The target is a DUF5659 domain-containing protein from a Thorarchaeota archaeon. Its site combines helical surfaces with adjoining loops and a little strand, and the binder is a nanobody. All structures and effects described here are computed, not measured.

Target sequence: MESYKTSDIVLAAYLRLSGCQIIGIEKEGRQGTFVFASVDESLIRTFGLGNATVEPVAFHGAIRQLTTSVRLVDA

Starting nanobody: QVQLQESGGGLVQAGGSLRLSCAAAGRTSDILSVGWFRQAPGKEREFVGTMNLIRGSTYYADSVKGRFIISRDNAKNTVYLQMNSLKPEDTAVYYCAAQVLDARTGDLADYWGQGTQVTVSS

The two are predicted to dock like this:
Amino acid sequence: MESYKTSDIVLAAYLRLSGCQIIGIEKEGRQGTFVFASVDESLIRTFGLGNATVEPVAFHGAIRQLTTSVRLVDA
Amino acid sequence: QVQLQESGGGLVQAGGSLRLSCAAAGRTSDILSVGWFRQAPGKEREFVGTMNLIRGSTYYADSVKGRFIISRDNAKNTVYLQMNSLKPEDTAVYYCAAQVLDARTGDLADYWGQGTQVTVSS
């Protein structure tokens, strides 16, 4: 799979903290879709099974950064 | 703060090779990934490839897969882009970018280098 898209900001923050490269944000109305270059399927599975863990302060910062990024897409 | 400096660009004939370097300075221990992007005149910047520094994996855009290789040295302060079998359409300014986490503040930010020109002739 060449790129991975998600509108779930919780998953997107987890993926960023796991070292996945974001390459773009697609916006329709107020909703943002985060585009990643590639995502290891094991990360998606870990998240979907409820086994993903994050450091809380870093996670909050990632959410804040992604929220700001979506807002800026419409300039 | 992290500063990135690209080097290794230049003029090369089609079919040739070139190795770009992305040197990081500052608080480099919190870098999560390094990516390479390029921008040709009059075009939007496009993704070339990335290395996940946590997991060690690499991923490449289809246009360069099999020709470009990302690696890093043991010091972790430099990431390389080996460009083989170069084509005129690879002509662009190449940028490296880093996703950096400040573990003390939780700030996650992207830092960009200033770019290095690669020109592939004939």
């Amino acid at each position: 799979m060449e790129s991975y898209k998600t509108s779930d900001i919780v998953l997107a923050a987890y993926l960023r903290l796991s070292g996945c490269q974001i390459i773009g944000i697609e916006k329709e109305g107020r909703q943002g879709t985060f585009v990643f270059a590639s995502v290891d399927e094991s990360l998606i599975r870990t998240f979907g099974l409820g086994n993903a863990t994050v450091e809380p302060v870093a996670f909050h910062g990632a959410i804040r950064q992604l929220t700001t990024s979506v807002r800026l897409v419409d300039a | 703060q992290v500063q990135l400096q690209e080097s290794g660009g230049g003029l090369v004939q089609a079919g040739g090779s070139l190795r770009l370097s992305c040197a990081a300075a500052g608080r480099t221990s919190d870098i999560l990934s390094v990516g390479w992007f390029r921008q040709a005149p009059g075009k939007e910047r496009e993704f070339v490839g990335t290395m996940n520094l946590i997991r060690g994996s690499t991923y490449y855009a289809d246009s360069v897969k099999g020709r470009f290789i990302i690696s890093r040295d043991n010091a972790k302060n430099t990431v390389y882009l080996q460009m083989n079998s170069l084509k005129p359409e690879d002509t662009a300014v190449y940028y490296c970018a880093a996703q950096v986490l400040d573990a003390r503040t939780g700030d996650l930010a992207d830092y960009w280098g200033q770019g290095t020109q690669v020109t592939v002739s004939s």

Numbering runs sequentially along each chain and follows no antibody scheme. Each step changes the incumbent, the best design so far, and is judged against it.

Step 1 is Y59N/Q99W/T105W/G106Y. In CDR2, Tyr59 rests on target Ser38. In CDR3, Gln99 hydrogen-bonds to the target's Arg16 and Cys20 backbone, while Thr105 and Gly106 graze the helix around target Val57. The set leaves the predicted hold far looser. No reliable pose emerges; three new aromatic rings may be too bulky here, but no single change can be blamed.

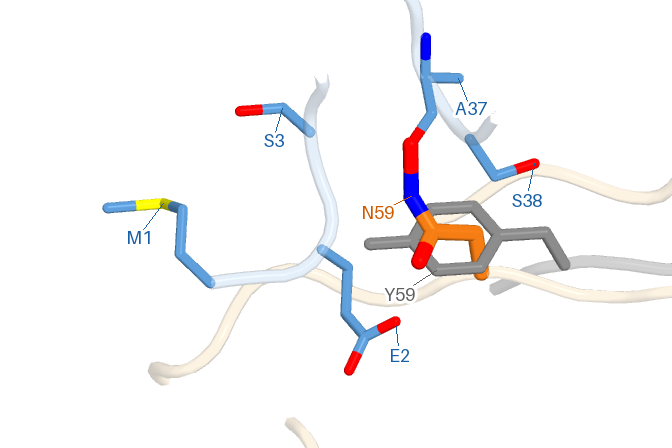
Y59N, with the old side chain gray, the new one orange, and target Met1, Glu2, Ser3, Ala37 and Ser38 blue. These views use one predicted model apiece and draw its polar contacts as dashes; a bond that most other predictions lack is treated as absent in the text.

Step 2 is A103G, at a CDR3 alanine with no consistent target contact. The variant is predicted to bind more strongly and becomes the incumbent. Gly103 only brushes the target, but binder Gln99 gains contacts with target Gln21 and the Ile22 backbone, and binder Tyr59 reaches target Met1. Binder Leu108 leaves target Arg16 and Ala62. Glycine's flexibility probably lets the loop settle differently.

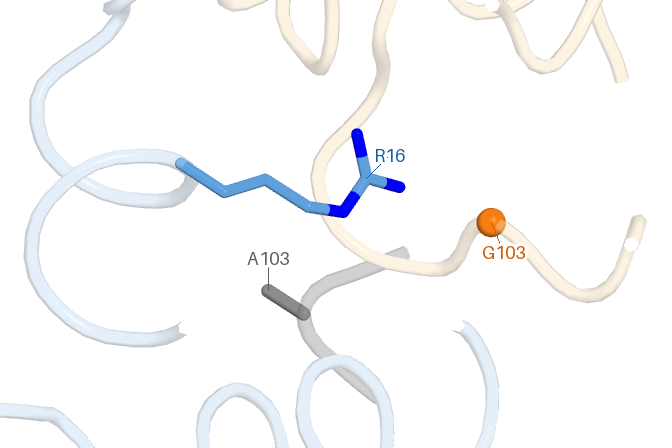
A103G, overlaid beside target Arg16.

Step 3 is D110W, replacing the CDR3 aspartate that forms a salt bridge with target Arg16. According to the structural model, it sharply decreases binding. The nanobody cannot be placed with confidence, plausibly because a large neutral ring deprives the arginine of its countercharge and crowds it.

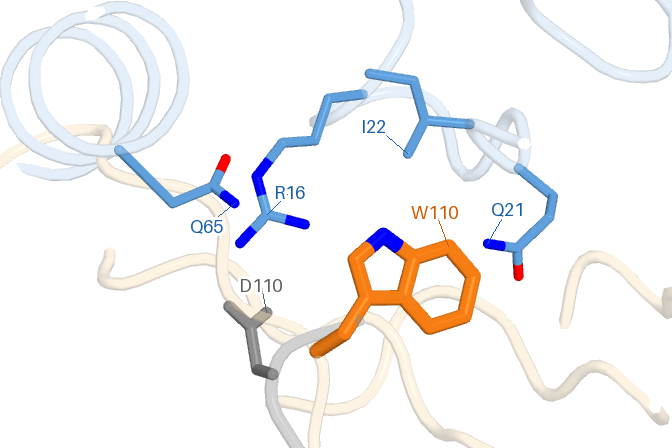
D110W, overlaid near target Arg16, Gln21, Ile22 and Gln65.

Step 4 is L32S/Y59R/V100E/T105S. Leu32 in CDR1 skims the target around Leu17, and binder Tyr59 lies against target Met1, Ala37 and Ser38. The backbones of CDR3 Val100 and Thr105 hydrogen-bond to target Arg16 and Gln65, respectively. Predicted binding goes down steeply. With no dependable pose, the contacts cannot say which change is responsible.

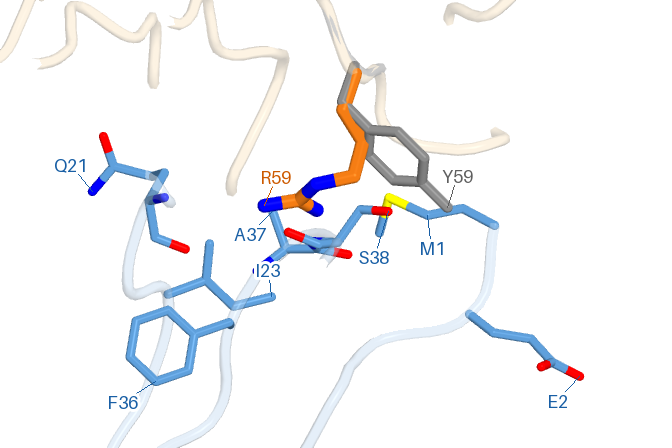
Y59R, overlaid near target Met1, Ile23, Ala37 and Ser38.

Step 5 is T50E, at a CDR2 threonine that sits against target Gln21. With this change, the binder is expected to bind far less tightly. No convincing complex forms, suggesting that a longer, charged side chain fits poorly in this close contact.

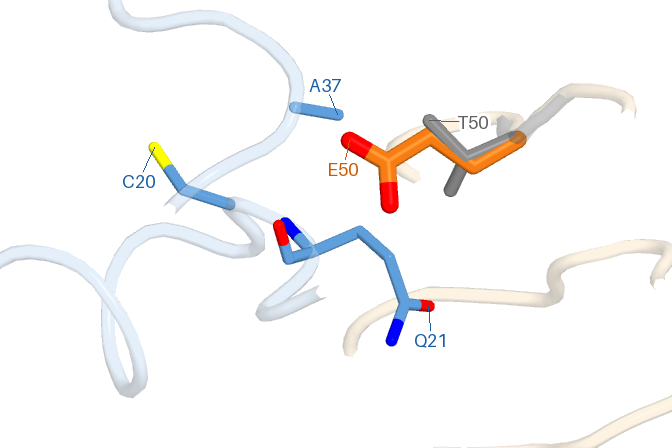
T50E, overlaid near target Cys20, Gln21 and Ala37.

Step 6 turns to CDR3 Leu108, which now lies on target Ile23 and Gly24. Consider L108F, which improves modelled binding and is carried forward. Phe108 settles among target Arg16, Leu17, Ala62 and Gln65, and binder Asp107 gains a salt bridge to target Arg64. The broad ring probably covers this helical patch well enough to outweigh losses elsewhere, including the hydrogen bond from binder Ser33 to target Gln21.

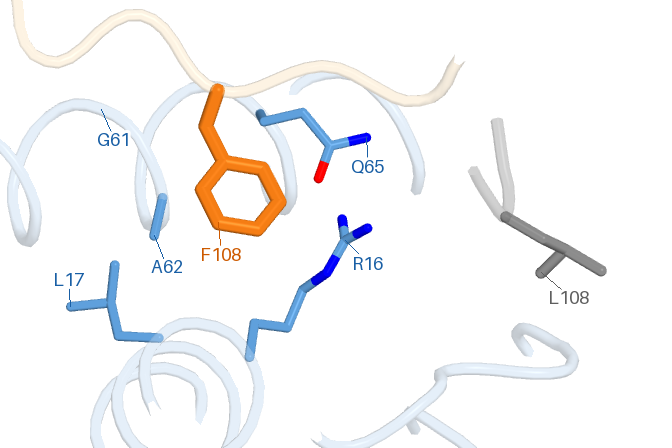
L108F, overlaid among target Arg16, Leu17, Gly61, Ala62 and Gln65.

Step 7 is Y59A, removing the CDR2 ring that leans on target Ser38. It leaves the predicted hold tighter and joins the incumbent. Ala59 hardly reaches target Ala37 and Ser38, and framework Phe37 of the binder loses its contact with target Gln21. The contacts do not explain the gain, though the ring is apparently dispensable.

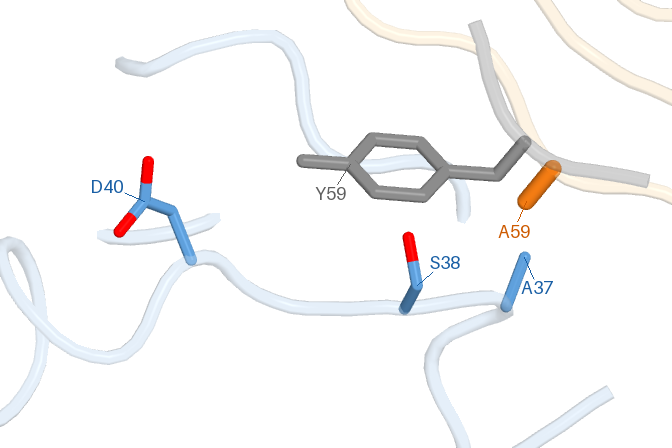
Y59A beside target Ala37, Ser38 and Asp40.

Step 8 is D107E, lengthening the CDR3 acid paired with target Arg64. The variant is predicted to bind much less strongly. Glu107 finds no stable partner, although binder Phe37 and Thr50 gain contacts with target Gln21. In this version of the loop, the extra methylene may carry the charge out of position.

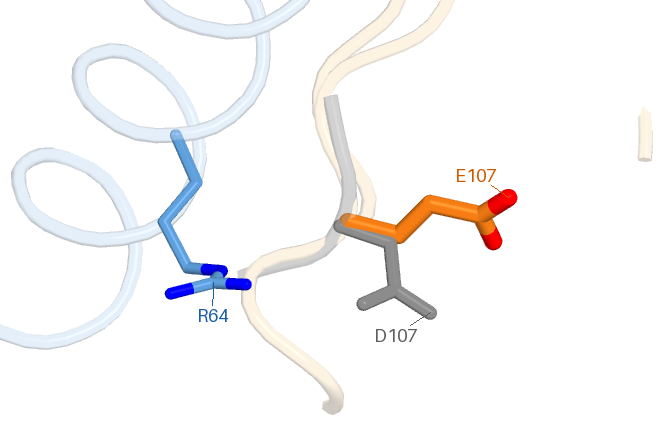
D107E beside target Arg64.

Step 9 is T50I, again at the CDR2 threonine against target Gln21. According to the structural model, it greatly decreases binding. Ile50 keeps that contact, but CDR3 rearranges, gaining backbone hydrogen bonds while its Gln99 and Phe108 lose interactions with target Arg16 and its Asp107 loses the salt bridge. Since glutamate also fares badly, the position seems to prefer a small, neutral, polar residue.

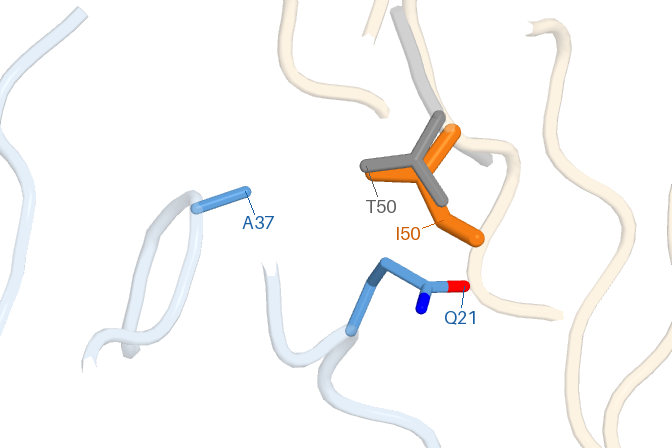
T50I beside target Gln21 and Ala37.

Step 10 is L32I/S33E/I54V/R55L. In CDR1, Leu32 touches target Leu17, and Ser33 grazes target Gly19 and Gln21. In CDR2, Ile54 covers target Ser18, while Arg55 pairs with target Asp40 and also meets the target's Ser42 and Leu43. Computed binding goes down sharply, and no trustworthy pose remains. Losing the salt bridge is a plausible cause, but it is not tested alone.

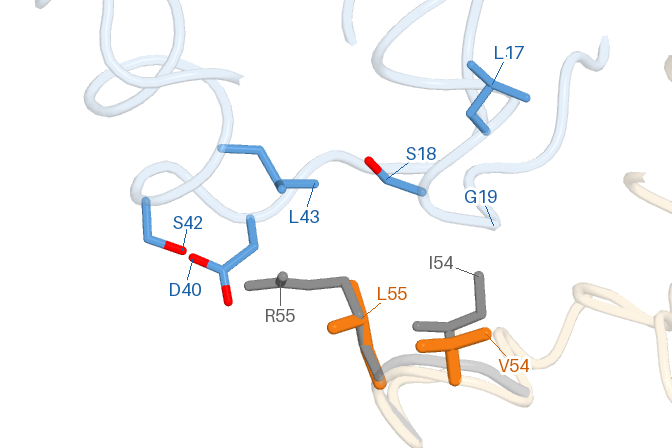
R55L/I54V, overlaid near target Ser18, Asp40, Ser42 and Leu43.

Step 11 is L32F/T50R/I54F/L101M, spanning all three CDRs. The old residues rest on target Leu17, Gln21, Ser18 and Ala58, respectively. With these changes, the binder is expected to bind far less tightly. Its placement becomes uncertain. Crowding is a reasonable guess, and a long, charged arginine would conflict with the apparent preference at binder position 50.

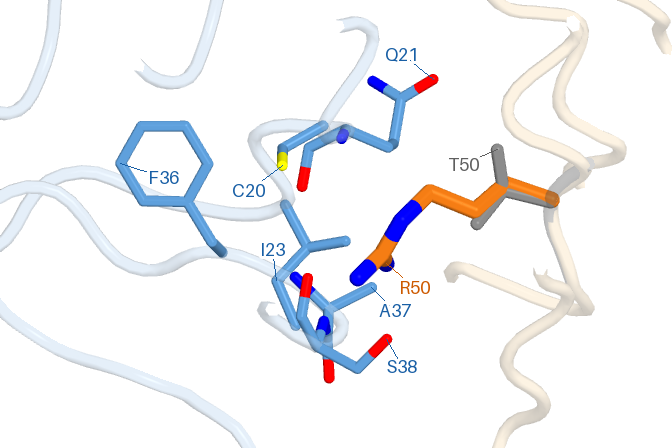
T50R, overlaid near target Cys20, Gln21, Ile23 and Ala37.

Step 12 lies within CDR3, where Gln99 hydrogen-bonds to target Arg16, Thr105 brushes target Val57, and Asp107 and Asp110 form salt bridges with target Arg64 and Arg16, respectively. Consider Q99D/T105S/D107E/D110N, which improves predicted binding and becomes the incumbent.

Binder Asp99 takes over the salt bridge to target Arg16, which binder Asn110 now only skims. Binder Glu107 lies against target Val57, with binder Ser105 just in reach of it. The binder's Ser33 also gains contact with target Gly19, and its Gly35 backbone and Phe37 engage target Gln21. Relocating the negative charge may seat the nanobody better on that loop, though no change can be credited alone. D107E is harmful by itself in step 8, so its cost is either outweighed here or dependent on its neighbours.

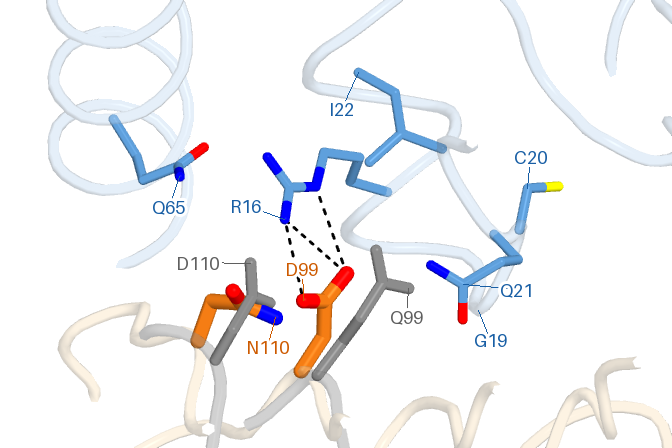
Q99D/D110N near target Arg16, Cys20, Gln21 and Gln65.

Step 13 is L32Y/S33M/D99S/F108Y. In CDR1, Leu32 and Ser33 meet target Leu17 and Gly19; in CDR3, Asp99 pairs with target Arg16 and Phe108 covers the helical patch. The set leaves the modelled hold far looser, without a credible pose. Neither binder position 99 nor 110 now offers the arginine an acid, which may matter, as may the three enlarged side chains.

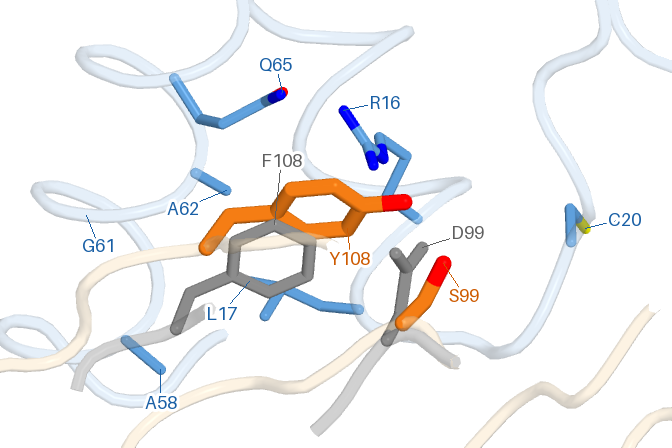
F108Y/D99S, overlaid near target Arg16, Leu17, Ala62 and Gln65.

Step 14 is L32T/S33A/N52T/A59T. The two CDR1 residues touch target Leu17 and Gly19. In CDR2, Asn52 hydrogen-bonds to the backbone of target Ser18 and Gly19, and Ala59 grazes target Ser38. The variant is predicted to bind much less strongly. It adopts another pose, with Thr32 free and Ala33, Thr52 and Thr59 at the target's C-terminal Leu72, Asp74 and Ala75. Threonine may be unable to replace the asparagine amide as an anchor, although the other changes could also drive the move.

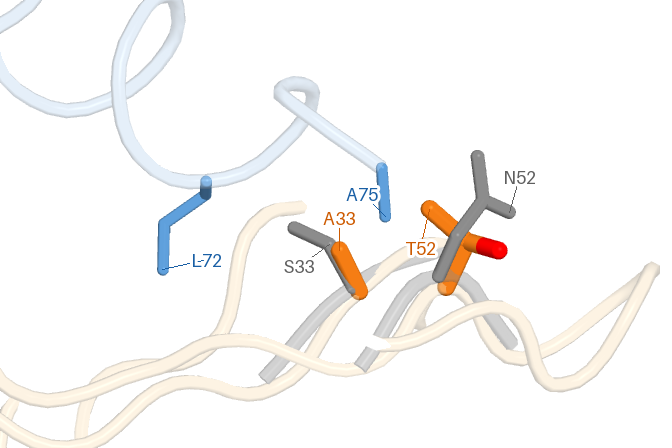
N52T/S33A, overlaid near target Leu72 and Ala75.

Step 15 is G35D/S105R/F108I/N110S. The backbone of CDR1 Gly35 hydrogen-bonds to target Gln21. In CDR3, Phe108 spans the helical patch, while Ser105 and Asn110 make only glancing contacts. According to the structural model, the set greatly decreases binding. No pose is well defined; losing the ring and putting a charged side chain in glycine's place are both possible causes.

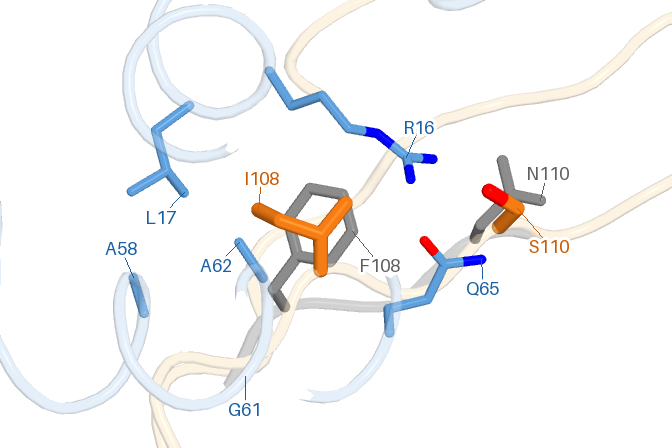
F108I/N110S, overlaid near target Arg16, Leu17, Ala62 and Gln65.

Step 16 is F108L, restoring leucine where the CDR3 ring contacts target Arg16, Leu17, Gly61, Ala62 and Gln65. Predicted binding goes down, so phenylalanine stays. Leu108 occupies the same patch and makes a backbone hydrogen bond to target Gln65, but no longer packs against that residue or target Gly61. Binder Thr50 also loses a hydrogen bond to target Gln21. Together with step 6, this suggests that the ring's wider coverage is useful.

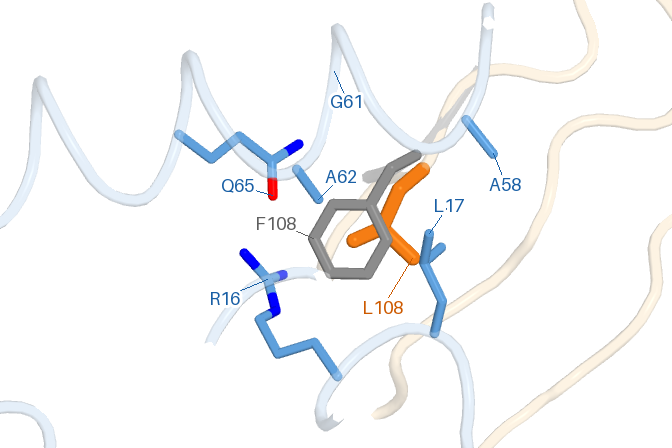
F108L among target Arg16, Leu17, Ala58, Gly61, Ala62 and Gln65.

The best design overall is the incumbent from step 12. It carries Y59A/Q99D/A103G/T105S/D107E/L108F/D110N and is predicted to bind far better than the starting nanobody, with a confidently modelled interface.

Final nanobody: QVQLQESGGGLVQAGGSLRLSCAAAGRTSDILSVGWFRQAPGKEREFVGTMNLIRGSTAYADSVKGRFIISRDNAKNTVYLQMNSLKPEDTAVYYCAADVLDGRSGEFANYWGQGTQVTVSS

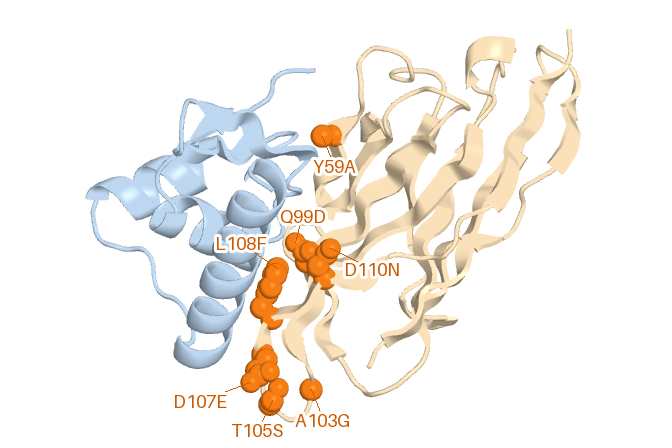
The whole final complex, with the target pale blue, the binder pale orange, and side chains that differ from the start as orange spheres.

The predictions favor a binder that offers target Arg16 an acid, in the best design Asp99, and lays Phe108 across the neighbouring helical patch. They also favor a flexible glycine at binder position 103 and alanine over tyrosine at 59. Along the target loop from Gly19 to Gln21, the preferred design keeps small or neutral polar residues: Ser33, Gly35, Thr50 and Asn52. Around them, the binder's Leu32, Ile54 and framework Phe37 and Phe47 supply nonpolar packing, and its Arg55 pairs with target Asp40. Among these retained residues, only Thr50 is tested alone, so the case for the others rests on contacts and combined changes.

The predictions argue against glutamate or isoleucine at binder position 50, giving up the ring at 108, and leaving target Arg16 without an acidic partner. They also disfavor lengthening binder Asp107 in isolation, since glutamate there succeeds only alongside other CDR3 changes.